Biochemist: The target is a bacterial DUF6980 family protein, possibly just one domain of it.

Target sequence: MNCKKYRELYEKHSKLPLSKEIWNSSLHGEWIRHQDNCKKDCADWTISQRIIARGYNPINFPCVHIADQVTQKCLDHPDPMNCPDILIIYSVQEKIYELPIRDGGKSGSKIDFCPWCGVALKPIKGNF

Starting binder: NDYIVSVEYLIRNIRYMTHEELIEMARFAKEHAKTREEKRFYKRFIRRAGKKIPGIEEEFLGQ

Predicted complex (target, then binder):
């Protein structure tokens, strides 16, 4: 499967929960394997599609990895400090990124670089 | 059918699914696990989902 075919299939194959038809198809397995093997191009593109679907522009963030973390909402935890699925918190007031310390308090450790791609972190542009 | 690939995909995407969606995928994974190896991966998925949904391990592994 090439990158063009992967991206054409994204709308059907990325949707969760999976339909029975997609679950049973060999094409879905090929689609997943391409995502795993094409990490530089299609993996980042896939993240960008999630950010766009959330109503954000990926260009306003330091990278797609940070954008994915800070735009993710947790239905079960209105405060992102309490959501175990959220690894990075953005402080709009202080314009900094933190790793929350999960000790029952609200403290965190400031980070200056993306843990996934190493890009220097900058304040989010535009309306966040 | 590439059961193991599909279940590993579900495990990686647990954080993007609601409780209702995870339960639906758990039913699919249970229904389609046939070999011993597939059942091992099914159990791994259920245990990972159990970190997010209280009671899912008992419902899907304790039956």
């Amino acid at each position: 499967m090439n990158c063009k075919k992967y991206r054409e299939l994204y709308e059907k194959h990325s949707k969760l929960p999976l339909s029975k038809e997609i679950w049973n198809s060999s094409l879905h397995g090929e689609w997943i394997r391409h995502q795993d093997n094409c990490k530089k191009d299609c993996a980042d593109w896939t993240i960008s599609q999630r950010i766009i679907a959330r109503g954000y522009n990926p260009i306003n963030f330091p990278c797609v990895h940070i954008a994915d973390q800070v735009t993710q909402k947790c239905l079960d935890h209105p405060d992102p400090m309490n959501c175990p699925d959220i690894l990075i918190i953005y402080s709009v007031q202080e314009k900094i990124y933190e790793l929350p310390i999960r000790d029952g308090g609200k403290s965190g450790s400031k980070i200056d670089f993306c843990p996934w791609c190493g890009v220097a972190l900058k304040p989010i542009k535009g309306n966040f | 059918n590439d059961y193991i690939v599909s279940v590993e995909y579900l495990i990686r995407n647990i954080r993007y699914m609601t409780h209702e969606e995870l339960i639906e995928m758990a039913r699919f994974a249970k229904e389609h696990a046939k070999t011993r190896e597939e059942k091992r991966f099914y159990k791994r998925f259920i245990r990972r989902a159990g970190k997010k949904i209280p009671g899912i391990e008992e419902e899907f592994l304790g039956q």

Structural biologist: Every structure here, and every gain, loss or neutral effect, is computed rather than measured.

Biochemist: The starting binder is our template. Its Asn1, in a loop, only grazes target Trp23 and Asn24. Would N1S strengthen the grip?

Structural biologist: No, predicted binding stays roughly where it was. Serine makes no lasting contact, so this end probably contributes little. The template stands.

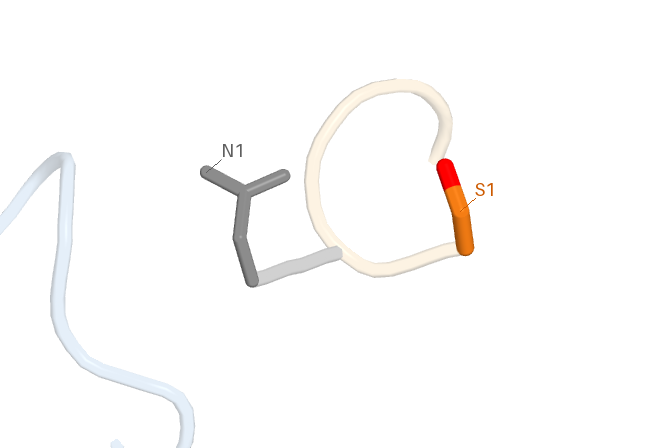
N1S, with the old binder overlaid on the new pose and no target residue near enough to draw; close-ups show old side chains gray, new ones orange and target residues blue. The close-ups each come from a single predicted structure, whose polar contacts are dashed; only those that persist from model to model count as bonds in the text.

Biochemist: Binder Ser6, in helix 1, rests against target Trp23. Evaluate S6K: better, worse or equivalent?

Structural biologist: A better binder, by prediction. Lysine hydrogen-bonds to the backbone of target Trp23 and Ser25 and lies against Trp23, His28 and Ile32. Its length likely lets it cover nonpolar surface while reaching carbonyls with its amine. S6K joins the template.

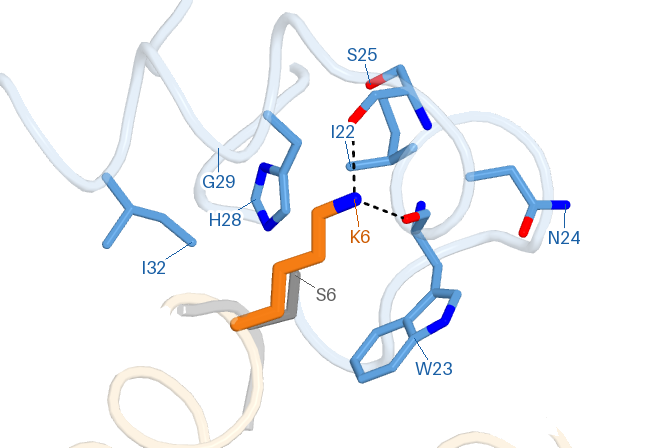
S6K among target Trp23, Ser25, His28 and Ile32.

Biochemist: Binder His32, in helix 2, touches target Trp23 and hydrogen-bonds to it and Asn24. H32W would impair recognition. True?

Structural biologist: Not true; modelled recognition stays steady. Tryptophan contacts both residues and keeps the Asn24 bond, though binder Tyr16 and Lys52 lose polar contacts. The larger ring seems to offer no net gain, so His32 stays.

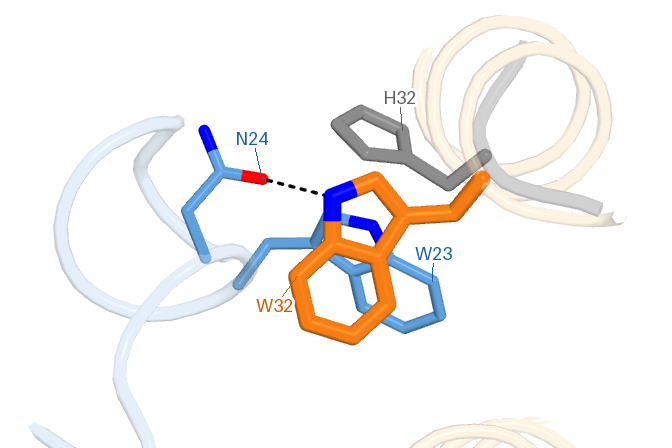
H32W beside target Trp23 and Asn24.

Biochemist: Arg15, in the binder's loop, sits near target Arg50, salt-bridges Asp68, bonds to Gln72 through its backbone and touches Asp85. Does R15Y damage the interface?

Structural biologist: Yes, predicted binding suffers greatly, and no reliable pose emerges. A bulky, neutral ring may suit this acidic patch poorly, but there are no contacts to confirm that. We keep arginine.

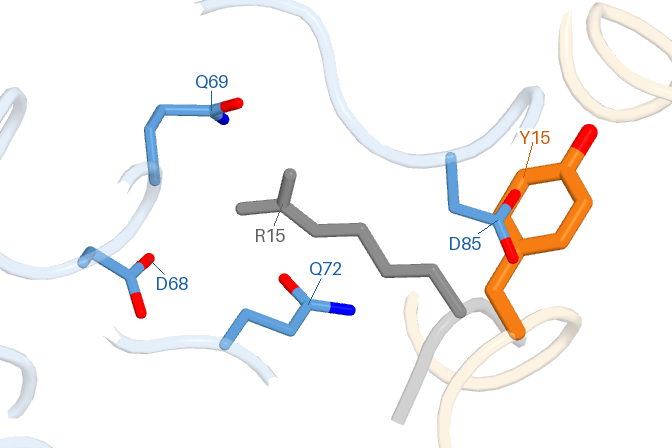
R15Y overlaid on the earlier pose, near target Asp68, Gln72 and Asp85.

Biochemist: Binder Met25, in helix 2, nestles against target Pro17 and Leu18. True or false: M25F would cost some binding.

Structural biologist: True, the prediction is weaker. Phenylalanine meets target Leu16 and Trp23 instead, and binder Glu24 loses target Pro17. Flexible methionine probably follows this surface better, and it stays.

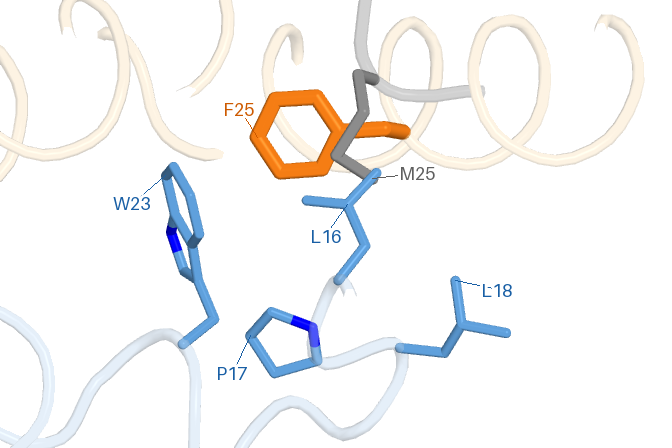
M25F with target Leu16, Pro17, Leu18 and Trp23.

Biochemist: Binder Arg15 still pairs with target Asp68, while neighboring Tyr16 hydrogen-bonds to target Arg50 and Asp68 and leans on Arg50 and Gln72. Would R15P+Y16R tighten the grip?

Structural biologist: Yes, it strengthens predicted binding. Proline touches target Asp85, and the new arginine lies against target Leu16 and Arg50, despite Arg50's like charge. These contacts don't explain the gain. Proline may stiffen the loop, but neither substitution can be credited alone. Both enter the template.

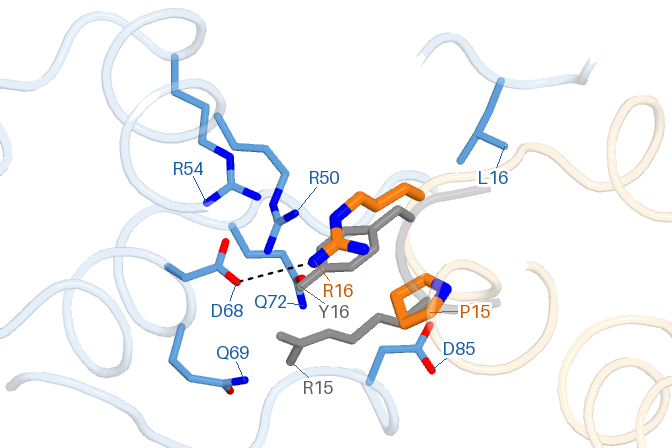
R15P+Y16R near target Leu16, Arg50, Asp68 and Asp85.

Biochemist: In binder helix 1, Tyr9 covers target Trp31 and Ile32, while Arg12 hydrogen-bonds to target Gln35 and salt-bridges Asp36. How does Y9R+R12N compare?

Structural biologist: It is predicted to be far worse, with no dependable pose. Putting charge on a hydrophobic patch or giving up the salt bridge could each be responsible. Neither substitution is kept.

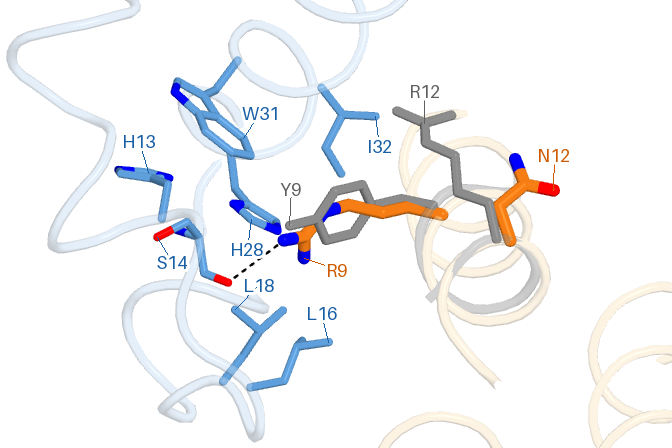
Y9R+R12N near target Leu16, Leu18, Trp31 and Ile32.

Biochemist: Binder Leu10, also in helix 1, contacts target Trp23. Is it true that L10W would impair recognition?

Structural biologist: True, in the model. Tryptophan touches target Leu18 as well as Trp23, but binder Arg12 loses its bond to target Gln35. The bulk may nudge the helix out of place, so leucine remains.

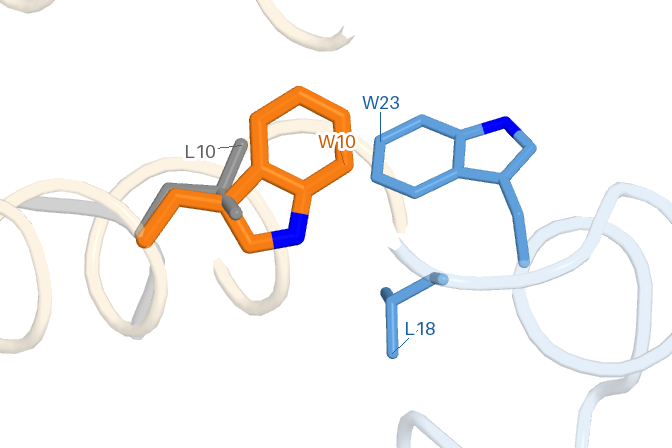
L10W beside target Leu18 and Trp23.

Biochemist: Binder Phe28, in helix 2, lies against target Lys20 and Trp23. Can you tell me whether F28L damages the interface?

Structural biologist: No, it is expected to benefit binding. Leucine touches only target Trp23, and binder His32 loses its hydrogen bond to that residue. Lost contacts hardly explain a gain, but perhaps a smaller hydrophobic group fits more comfortably. F28L goes into the template.

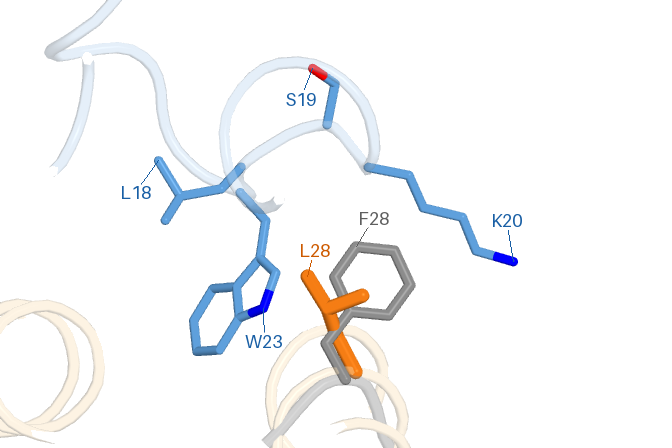
F28L near target Leu18, Lys20 and Trp23.

Biochemist: Binder Ile11, in helix 1, has no persistent target contact. True or false: I11L loses binding.

Structural biologist: False; predicted binding is retained. Leucine is chemically similar and also stays clear of the target. The template is unchanged.

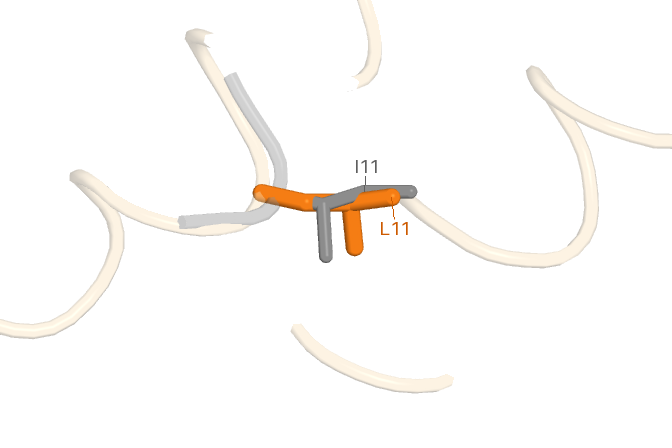
I11L, with no target residue near enough to draw.

Biochemist: Binder Asp2, early in helix 1, salt-bridges target Arg33. Would D2M strengthen the hold?

Structural biologist: No, it weakens the computed grip. Methionine lies against target Gly29 and Arg33, but nonpolar contact apparently cannot replace the charge pair. Asp2 stays.

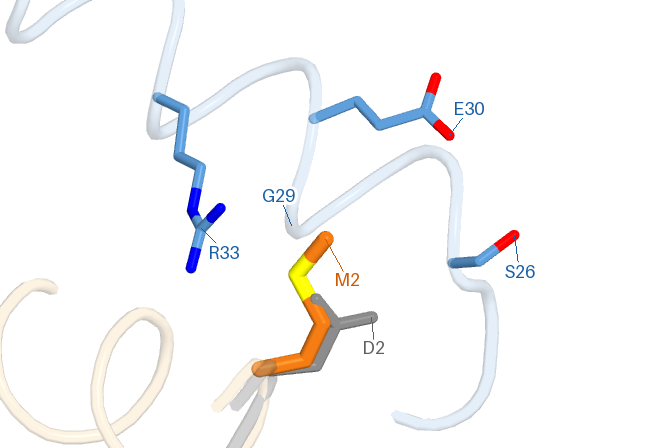
D2M near target Gly29 and Arg33.

Biochemist: In binder helix 2, Glu21 touches target Pro17 and Leu28 touches target Trp23. Evaluate E21D+L28Q.

Structural biologist: A much worse binder, as modelled. Neither new residue holds a contact and the binder shifts. Its Lys6 no longer rests on target Trp23, and its Arg16 loses a salt bridge that the template makes with target Asp68. Shorter reach at 21 or polarity at 28 could be to blame. Both are dropped.

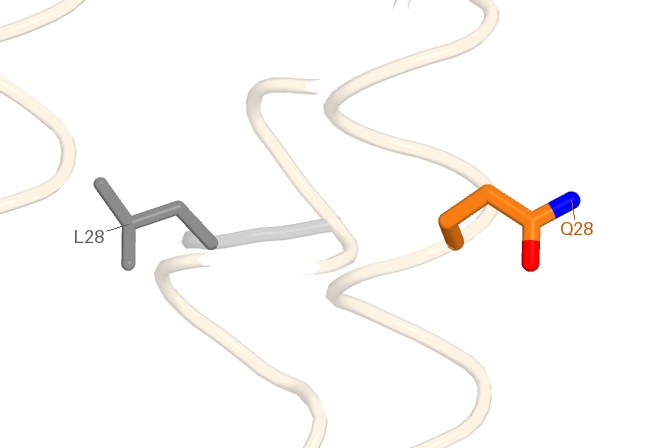
L28Q, with the old binder overlaid on the new pose and no target residue near enough to draw.

Biochemist: Binder Lys6 bonds to the backbone of target Trp23 and Ser25 and contacts Trp23 and His28. Binder Arg16 pairs with target Asp68, against Arg50 and near Arg54. K6H+R16I would impair recognition. True?

Structural biologist: True, severely so in the prediction, which finds no trustworthy pose. Histidine probably lacks lysine's reach, and isoleucine cannot form a salt bridge, but their effects can't be separated. The template stands.

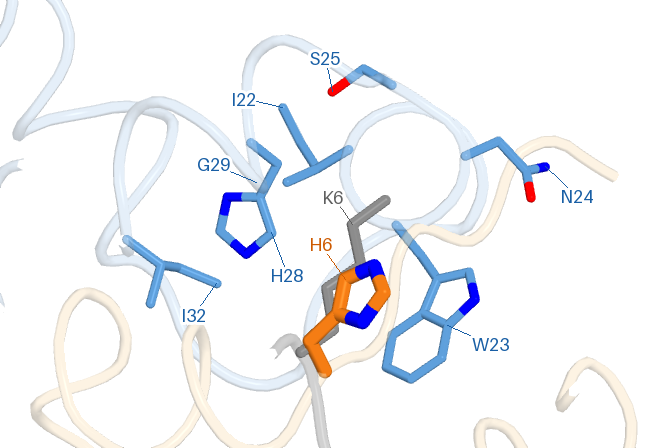
K6H overlaid on the earlier pose, near target Trp23, Ser25 and His28.

Biochemist: Back to binder Leu28, against target Trp23. Does L28W harm the interface?

Structural biologist: Yes, predicted binding suffers badly. Tryptophan keeps that contact and hydrogen-bonds to target Asn24, but the surroundings rearrange. Binder Tyr9 and Met25 gain contact with Trp23, while binder Tyr3, Leu10 and Arg16 lose target Trp23, Leu18 and Asp68, respectively. Since leucine also beats phenylalanine, space here looks limited. Leu28 stays.

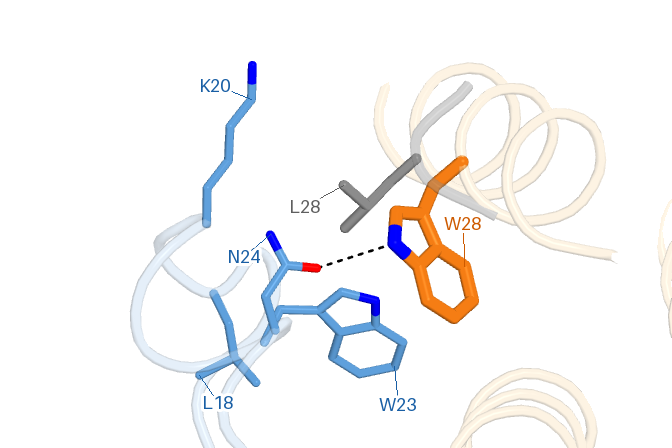
L28W among target Leu18, Lys20, Trp23 and Asn24.

Biochemist: Binder Glu31, in helix 2, just brushes target Lys20. True or false: E31D would cost binding.

Structural biologist: True, predicted binding drops. Aspartate makes no stable contact and the pose moves. Binder Tyr3 leaves target Trp23, binder Lys6 loses target Ser25 and His28, and binder Glu8 approaches the like-charged target Asp36. So faint an original contact explains little, though aspartate's lower helix propensity may matter. Glu31 is retained.

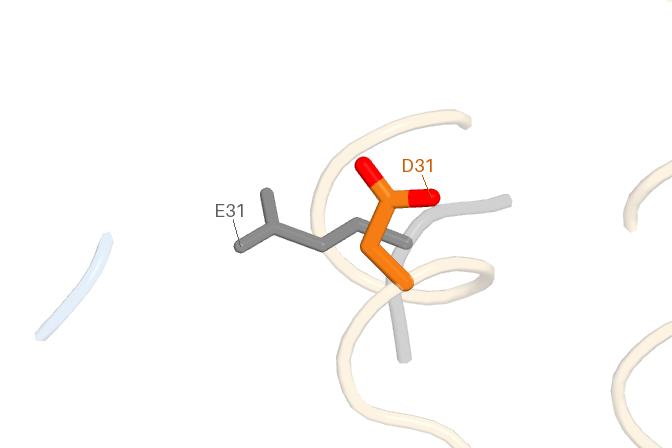
E31D, with the old binder overlaid on the new pose and no target residue near enough to draw.

Biochemist: Binder Glu24, in the same helix, rests on target Pro17. Would E24D improve the grip?

Structural biologist: No, the modelled grip weakens. Aspartate loses that contact, and the binder shifts with the same changes as for E31D. Glutamate's extra methylene probably helps both reach and helix stability, so we keep it.

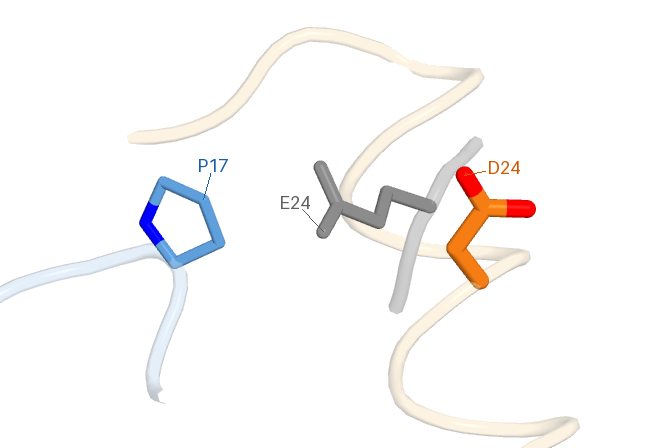
E24D beside target Pro17.

Biochemist: Binder Ala29, in helix 2, hardly reaches target Trp23. Is A29H better, worse or equivalent?

Structural biologist: Worse, by prediction. Histidine does contact Trp23, but binder Leu10 loses both that residue and target Leu18. The added ring probably crowds a useful neighbor, so alanine stays.

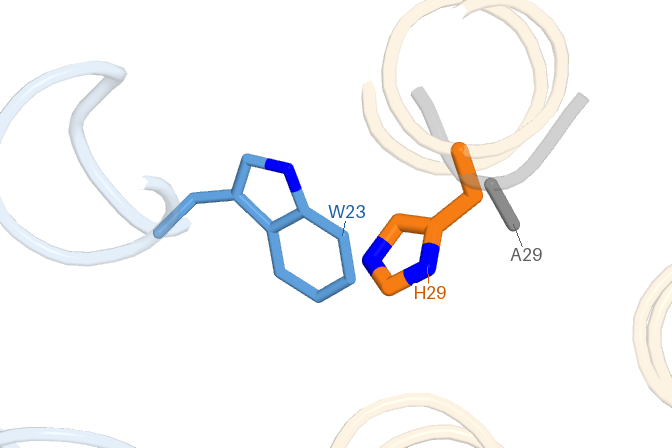
A29H beside target Trp23.

Biochemist: Which design comes out best overall?

Structural biologist: The one carrying S6K+R15P+Y16R+F28L. It is predicted to bind far better than the start, with a confidently modelled interface.

Final binder: NDYIVKVEYLIRNIPRMTHEELIEMARLAKEHAKTREEKRFYKRFIRRAGKKIPGIEEEFLGQ

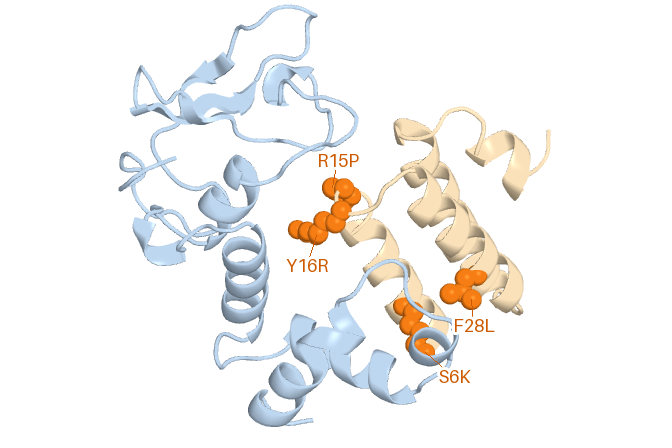
The final complex, with the target pale blue, the binder pale orange and side chains that differ from the start as orange spheres.

Biochemist: So what does this target want from a binder?

Structural biologist: The predictions favor a snug fit around target Trp23, made by binder Tyr3, Lys6, Leu10, Leu28 and His32. That means a long hydrogen-bond donor at 6, medium hydrophobic side chains at 10 and 28, and a small neighbor at 29. Binder Met25 and Glu24 suit target Pro17, and binder Tyr9 covers target Trp31 and Ile32.

Around that core, they favor charge pairs: binder Asp2 with target Arg33, Arg12 with target Asp36, and Arg16, alongside Pro15, with target Asp68. The evidence for 9, 12 and 16 comes only from paired substitutions. Binder positions 1, 11 and 32 tolerate the changes tried. The models argue against larger rings at 10, 25, 28 or 29, tyrosine at 15, losing the acid at 2, and shortening the glutamates at 24 or 31.